User: The target is preprotein translocase subunit SecD from Burkholderiales.

Target sequence: MKAEAVLPDHVNRVEIDGVSIRKGTVAAFLASARVWTDAQAAAHAREEAERDLLDTLPSLRVLGLFDVLEIRDARLRAFVDAH

Starting nanobody, numbered sequentially rather than by an antibody scheme: EVQLVESGGGVVQPGGSLRLSCAASGFISRDNISYWYRQAAGIERELIAKIDSVGKTTYADSVKGRFTISRDNSENTMYLQMNSLRAEDTGLYYCVKLDVFLFAIFGTIPVWGQGTLVTVSS

Co-folded model of the target and the binder:
């Protein structure tokens, strides 16, 4: 029998309340947010960052990030609130 | 630094019960996922029970209905109640805890205890 072959030491995701949380998802949100809000970024890079932002939102919401922190950038805040 | 210490292992007859405890020294966020793993001689470690930060429990089929994972209100101590024990339950039992915030921010790996031995003698 295979133990969880991906012992928790090696997993890239965990599940809480049916939501999968990716290892380092807060950092992924920040990195994507920096690109998304950068007026000098190429359009394809901002589009990619937008998809990446959306991918992080369920995890961040389960973690309660926005219960204790507010996004200061108004455009990003409106985007996150709409999705 | 956080250390986990298991206790409650011992020798028990088939059909008997044991209650394992896992105490944390140091501070672990109440937003943690806690696990019990066991390892029999010559076999890979087996996940047998999990309780997530919202209290949802999951069990391996081999122990379902016989084992119950729980923790106290302070979330400082976790338990495994083992009923209707069988010879195949013999092994070293580990508690494991993962801080979900540290995982989500830094990719932190979980903390493992040293294990407590359970022997179900026929």
């Amino acid at each position: 029998m295979k133990a969880e072959a991906v012992l928790p030491d090696h997993v890239n995701r965990v599940e809480i309340d049916g939501v999968s949380i990716r290892k380092g998802t807060v950092a992924a949100f920040l990195a994507s947010a920096r690109v998304w809000t950068d007026a000098q970024a190429a359009a394809h890079a901002r589009e990619e960052a937008e998809r990446d932002l959306l991918d992080t939102l369920p995890s961040l919401r389960v973690l309660g990030l926005f219960d204790v922190l507010e996004i200061r950038d108004a455009r990003l805040r409106a985007f996150v609130d709409a999705h | 630094e956080v250390q986990l210490v298991e206790s409650g292992g011992g020798v028990v007859q088939p059909g008997g019960s044991l209650r394992l405890s896992c105490a944390a020294s140091g501070f672990i966020s109440r937003d943690n996922i806690s696990y019990w793993y066991r390892q029999a001689a010559g076999i890979e470690r087996e996940l047998i029970a999990k309780i997530d930060s919202v209290g949802k429990t999951t069990y391996a089929d081999s122990v379902k209905g016989r084992f119950t994972i729980s923790r106290d209100n302070s979330e400082n101590t976790m338990y495994l109640q083992m009923n209707s024990l069988r010879a195949e339950d013999t092994g070293l039992y580990y508690c494991v805890k993962l801080d979900v915030f540290l995982f989500a921010i830094f990719g932190t790996i979980p903390v493992w205890g040293q294990g407590t031995l359970v022997t179900v003698s026929s």

Model: All structures and binding effects here are computed, and none of these binders has been made or measured.

User: What does D52->K + F103->L do to the nanobody?

Model: It gives a poorer predicted binder. In the starting template, D52 in CDR2 hydrogen-bonds to the backbone of target D17, while F103 in CDR3 lies against target N12 to V14 and I21 to K23. The variant has no reliable modelled placement, and neither substitution can be blamed alone.

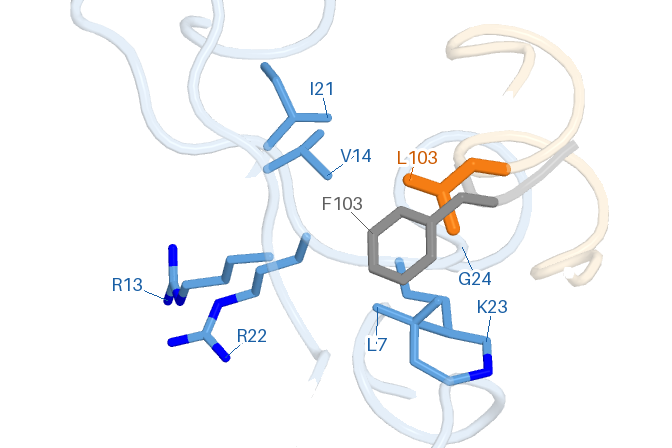
F103->L, with the old side chain gray, the new one orange, and target residues including R13, V14 and K23 blue. These views use one predicted model apiece and draw its polar contacts as dashes; some don't hold up in repeat predictions, and the text doesn't count them.

User: And I33->L + G107->V?

Model: The pair is predicted to bind worse. I33 in CDR1 rests on target strand residues V14 and I16, and G107 in CDR3 grazes target K23. The new contacts are uncertain, leaving the cause unresolved.

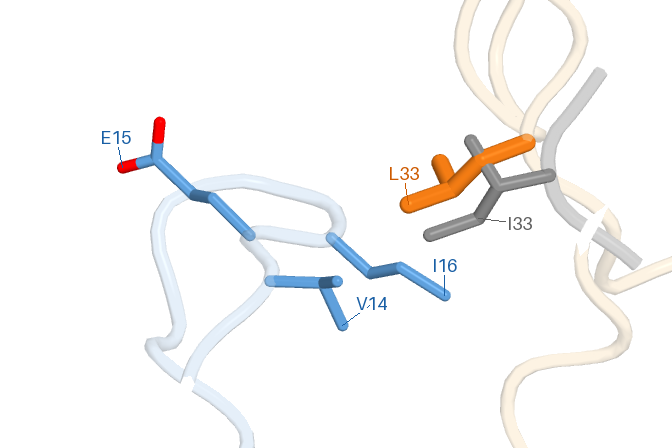
I33->L beside target V14, E15 and I16.

User: What about D52->L alone?

Model: That is a predicted loss. Leucine cannot make aspartate's hydrogen bond to the target D17 backbone. A small polar residue may suit this spot better, though there is no dependable structure to confirm it.

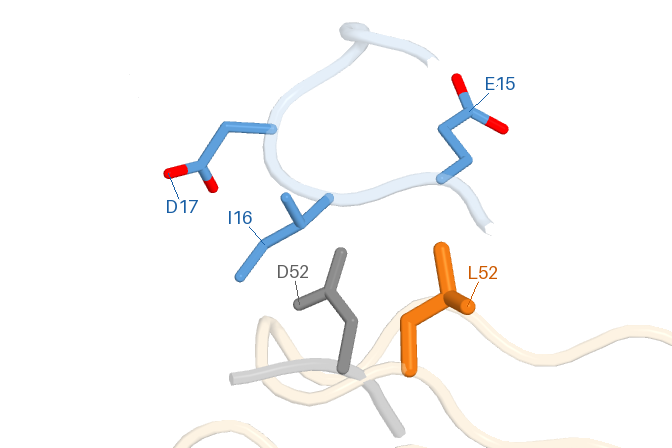
D52->L near target E15, I16 and D17.

User: How does S53->F fare?

Model: Predicted binding is about the same, so the template stays. This CDR2 position goes from brushing target I16 to resting against it, while binder V100 loses its I16 contact. The two effects may cancel.

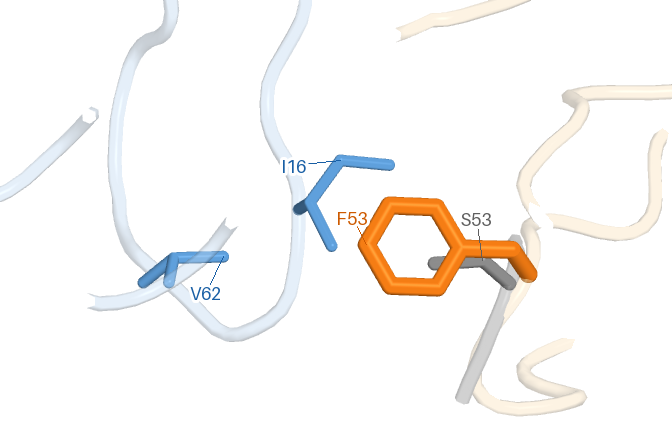
S53->F with target I16 and V62.

User: What happens with P110->A?

Model: It is predicted to destabilize the complex. P110 in CDR3 sits against target loop residues P8 and D9. The variant cannot be placed reliably, but proline's ring plausibly supplies both contact surface and rigidity that alanine lacks.

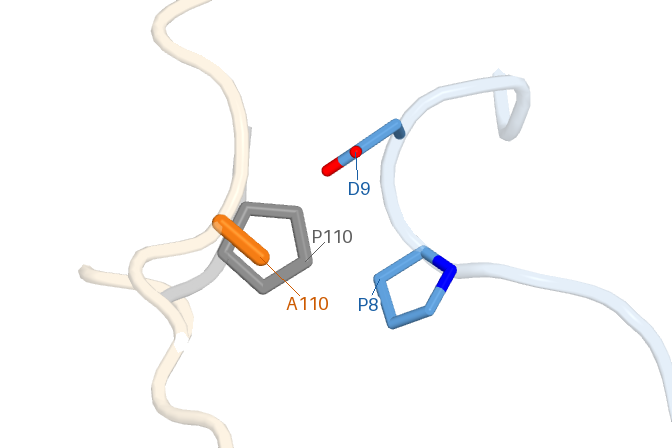
P110->A next to target P8 and D9.

User: And F101->W?

Model: This is a better predicted binder and becomes the template. Phenylalanine at this CDR3 position contacts target L63, whereas tryptophan also reaches G64 and L65. Its larger ring probably covers more of that nonpolar patch.

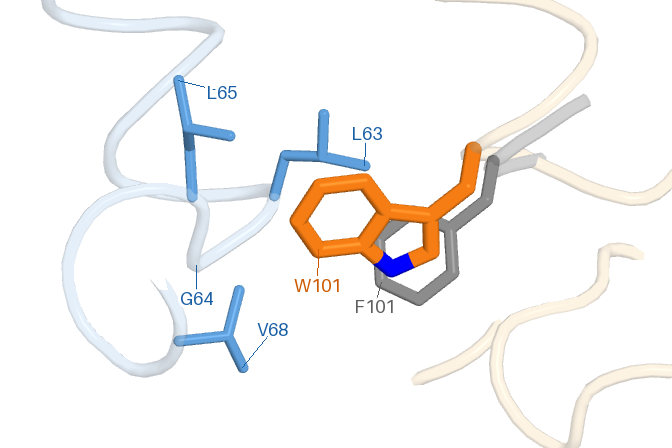
F101->W with target L63, G64, L65 and V68.

User: What does A104->I do?

Model: It brings a large predicted loss. The backbone of A104 in CDR3 hydrogen-bonds to the backbone of target G24, T25 and V26, where a helix begins. No convincing complex emerges with isoleucine, whose branched bulk may prevent that close approach.

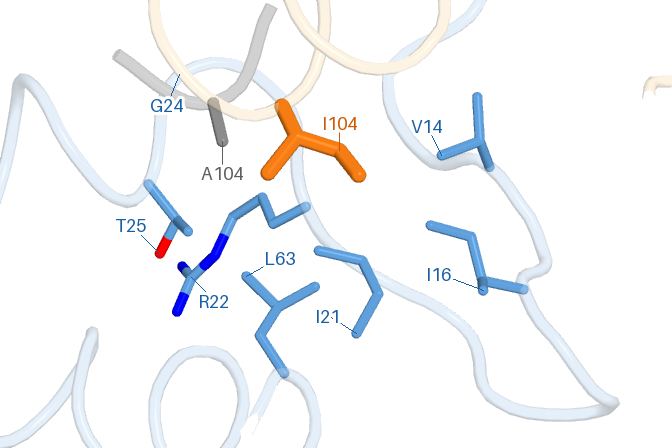
A104->I amid target I21, G24, T25 and L63.

User: How about L98->M?

Model: Predicted binding is essentially unchanged, and the template keeps leucine. L98 in CDR3 only skims target V14. Methionine settles against target P8 and V14, and binder F103 picks up target V11, so added contacts need not mean a predicted gain.

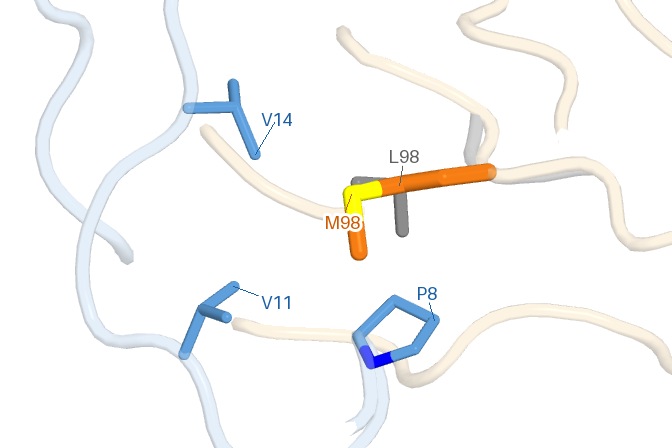
L98->M near target P8, V11 and V14.

User: And F103->V?

Model: The variant is predicted to bind far worse. F103 spans target R13, V14, R22 and K23, and its backbone hydrogen-bonds to target G24. Valine is also hydrophobic but probably too short to bridge these strands, although its placement is uncertain.

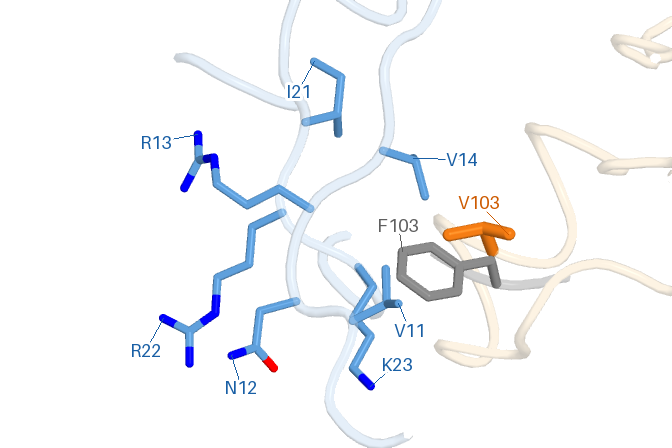
F103->V among target R13, V14, R22 and K23.

User: What about V100->W + F103->D?

Model: Together they are predicted to destabilize the complex greatly. V100 in CDR3 touches target I16 and L63. Tryptophan might crowd that space, while aspartate puts a charge where the aromatic ring sat. Without a trustworthy structure or separate variants, both explanations remain possible.

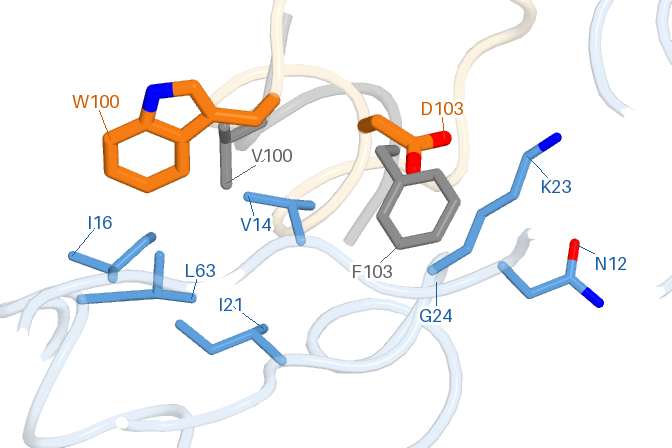
V100->W + F103->D with target V14, I16, K23 and L63.

User: How does I109->D fare?

Model: It is a predicted gain and is carried forward. Isoleucine at this CDR3 position lies against target D9, whereas aspartate forms a salt bridge with target K23, a likely source of the benefit. Elsewhere, binder K50 gains a hydrogen bond to the target E15 backbone. In the binder framework, Y37 loses contact with target L7, and W112 loses its hydrogen bond to target D9.

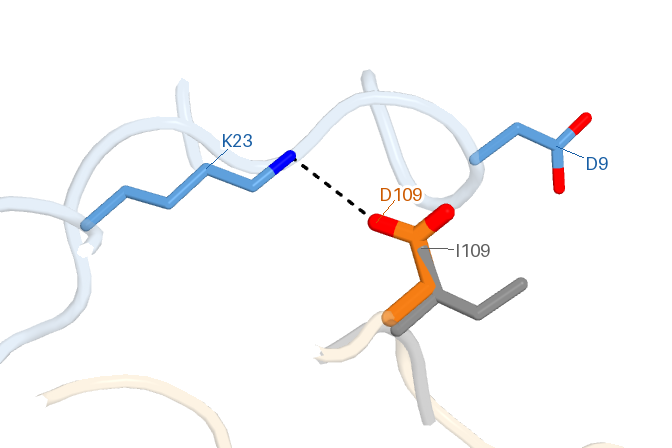
I109->D with target D9 and K23.

User: What follows from D31->I + D109->P?

Model: The pair is predicted to bind better and becomes the template. D31 in CDR1 has no consistent partner, but isoleucine reaches target L63. Proline gives up the salt bridge and just grazes target D9. Binder Y35, Y37 and V100 gain contacts with target P8, L7 and V14 respectively, while binder K50 and D52 lose their hydrogen bonds, so those bonds appear dispensable here. Added nonpolar burial or a stiffer loop could explain the result, but neither substitution is isolated.

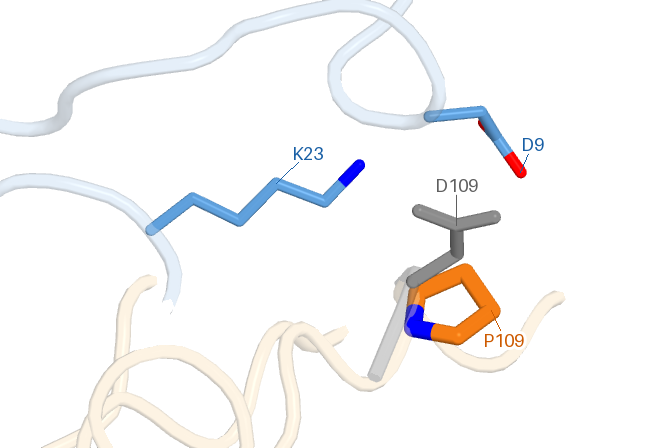
D109->P with target D9 and K23.

User: And F103->Y?

Model: It makes a poorer predicted binder. Tyrosine keeps the backbone bond to target G24 and adds hydrogen bonds to the backbone of target N12 and R13, but no longer packs against V11 and N12. Binder Y35 and Y37 also lose target P8, although binder D52 regains its bond. Accommodating the hydroxyl may shift the interface at a cost the new bonds do not repay.

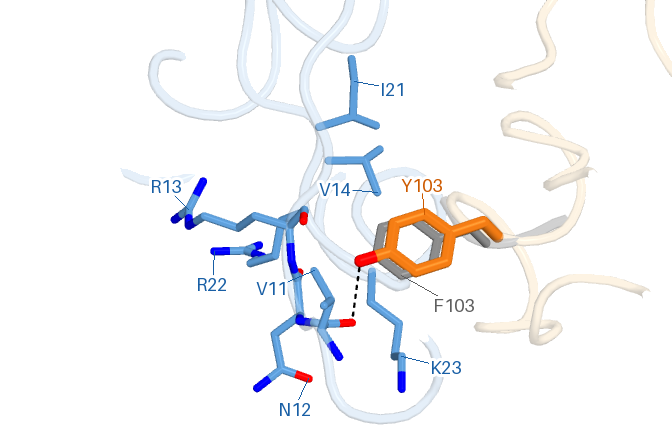
F103->Y beside target V11, N12, R13 and V14.

User: What does G107->Y do?

Model: The predicted loss is large. Glycine lightly brushes target K23 and G24, while tyrosine presses against both, and binder F103 loses target V11. These contacts hardly explain the size of the effect, but the loop may need glycine's backbone freedom.

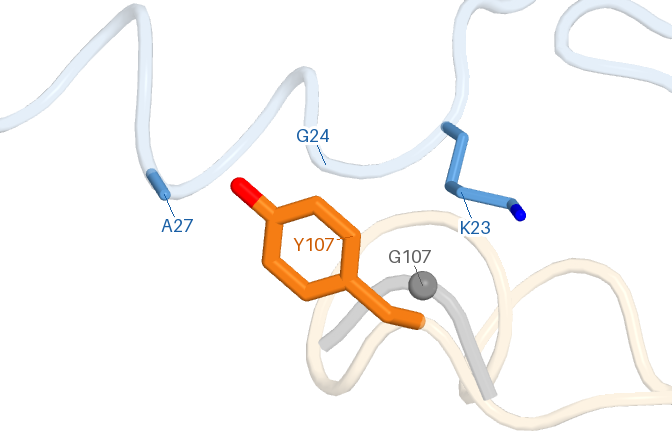
G107->Y near target K23, G24 and A27.

User: How about I31->R + V100->I?

Model: This variant is a far poorer predicted binder. Arginine trades nonpolar contact with target L63 for a hydrogen bond to the target V62 backbone. Binder position 100 moves from target V14, I21 and L63 to I16, and binder W101 loses its hydrogen bond to the L63 backbone. Disruption around L63 is a plausible cause, though each substitution's share is unknown.

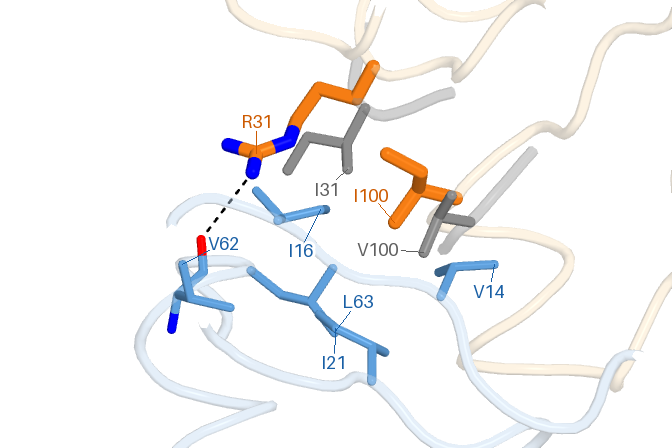
I31->R + V100->I with target V14, I16, I21, V62 and L63.

User: And F103->E + A104->S?

Model: They are predicted to destabilize the complex severely. Glutamate replaces the ring spanning the target strands, and serine adds polarity where A104 now touches target L63. Both may suit these surroundings poorly, but no reliable arrangement shows how.

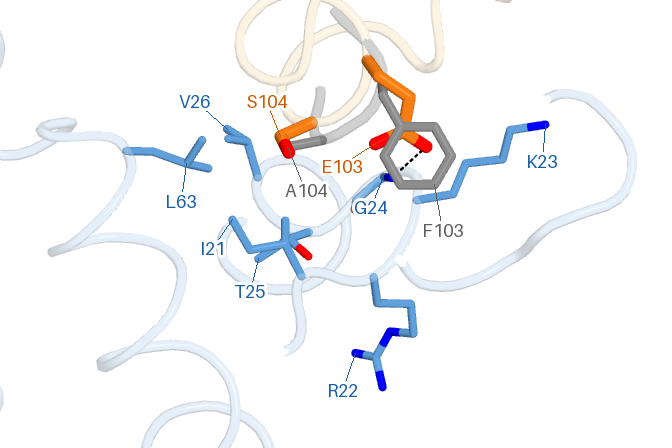
F103->E + A104->S beside target K23, G24, T25, V26 and L63.

User: What about G107->V alone?

Model: It is predicted to bind much worse. Valine holds no lasting target contact, and neighbouring binder F106 instead leans on target K23 and G24. This suggests a rearranged loop and, as with tyrosine, a preference for glycine.

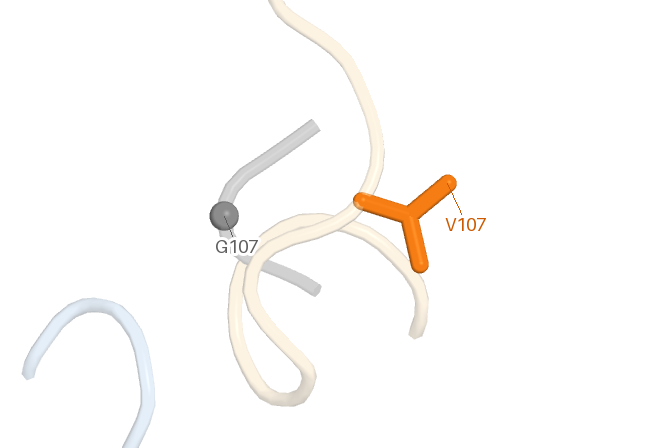
G107->V with the old binder overlaid on the new pose and no target residue near enough to draw.

User: Which design is best overall?

Model: The template carrying D31->I + F101->W + I109->P is a far better predicted binder than the start, with moderate confidence in its modelled interface.

Its sequence: EVQLVESGGGVVQPGGSLRLSCAASGFISRINISYWYRQAAGIERELIAKIDSVGKTTYADSVKGRFTISRDNSENTMYLQMNSLRAEDTGLYYCVKLDVWLFAIFGTPPVWGQGTLVTVSS

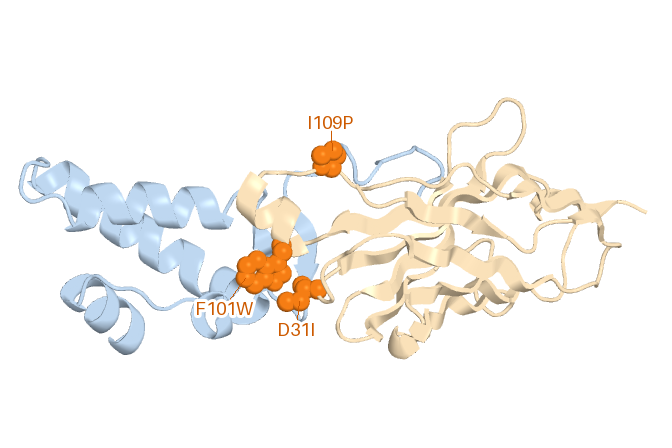
The whole final complex, with the target pale blue, the binder pale orange and side chains that differ from the start as orange spheres.

User: What does this target want from a binder?

Model: The predictions favor a largely hydrophobic CDR3 whose backbone, at positions 103 and 104, hydrogen-bonds to target G24 through V26. They prefer phenylalanine at 103 across the target strands, a small alanine at 104, tryptophan at 101 against target L63, L65 and V68, and glycine at 107.

Around that core, binder I31, I33 and V100 cover nonpolar surface formed by target V14, I16, I21 and L63. Binder P110 and the framework aromatics Y35, Y37 and W112 hold the target loop from L7 to D9. Binder position 109 is more permissive: aspartate is favored over isoleucine, and proline is favored when accompanied by I31.

The predictions disfavor smaller or more polar residues at 103, bulk at 104 or 107, alanine at 110, leucine at 52, and arginine at 31 combined with isoleucine at 100. Extra contacts at 53 or 98 bring no predicted gain.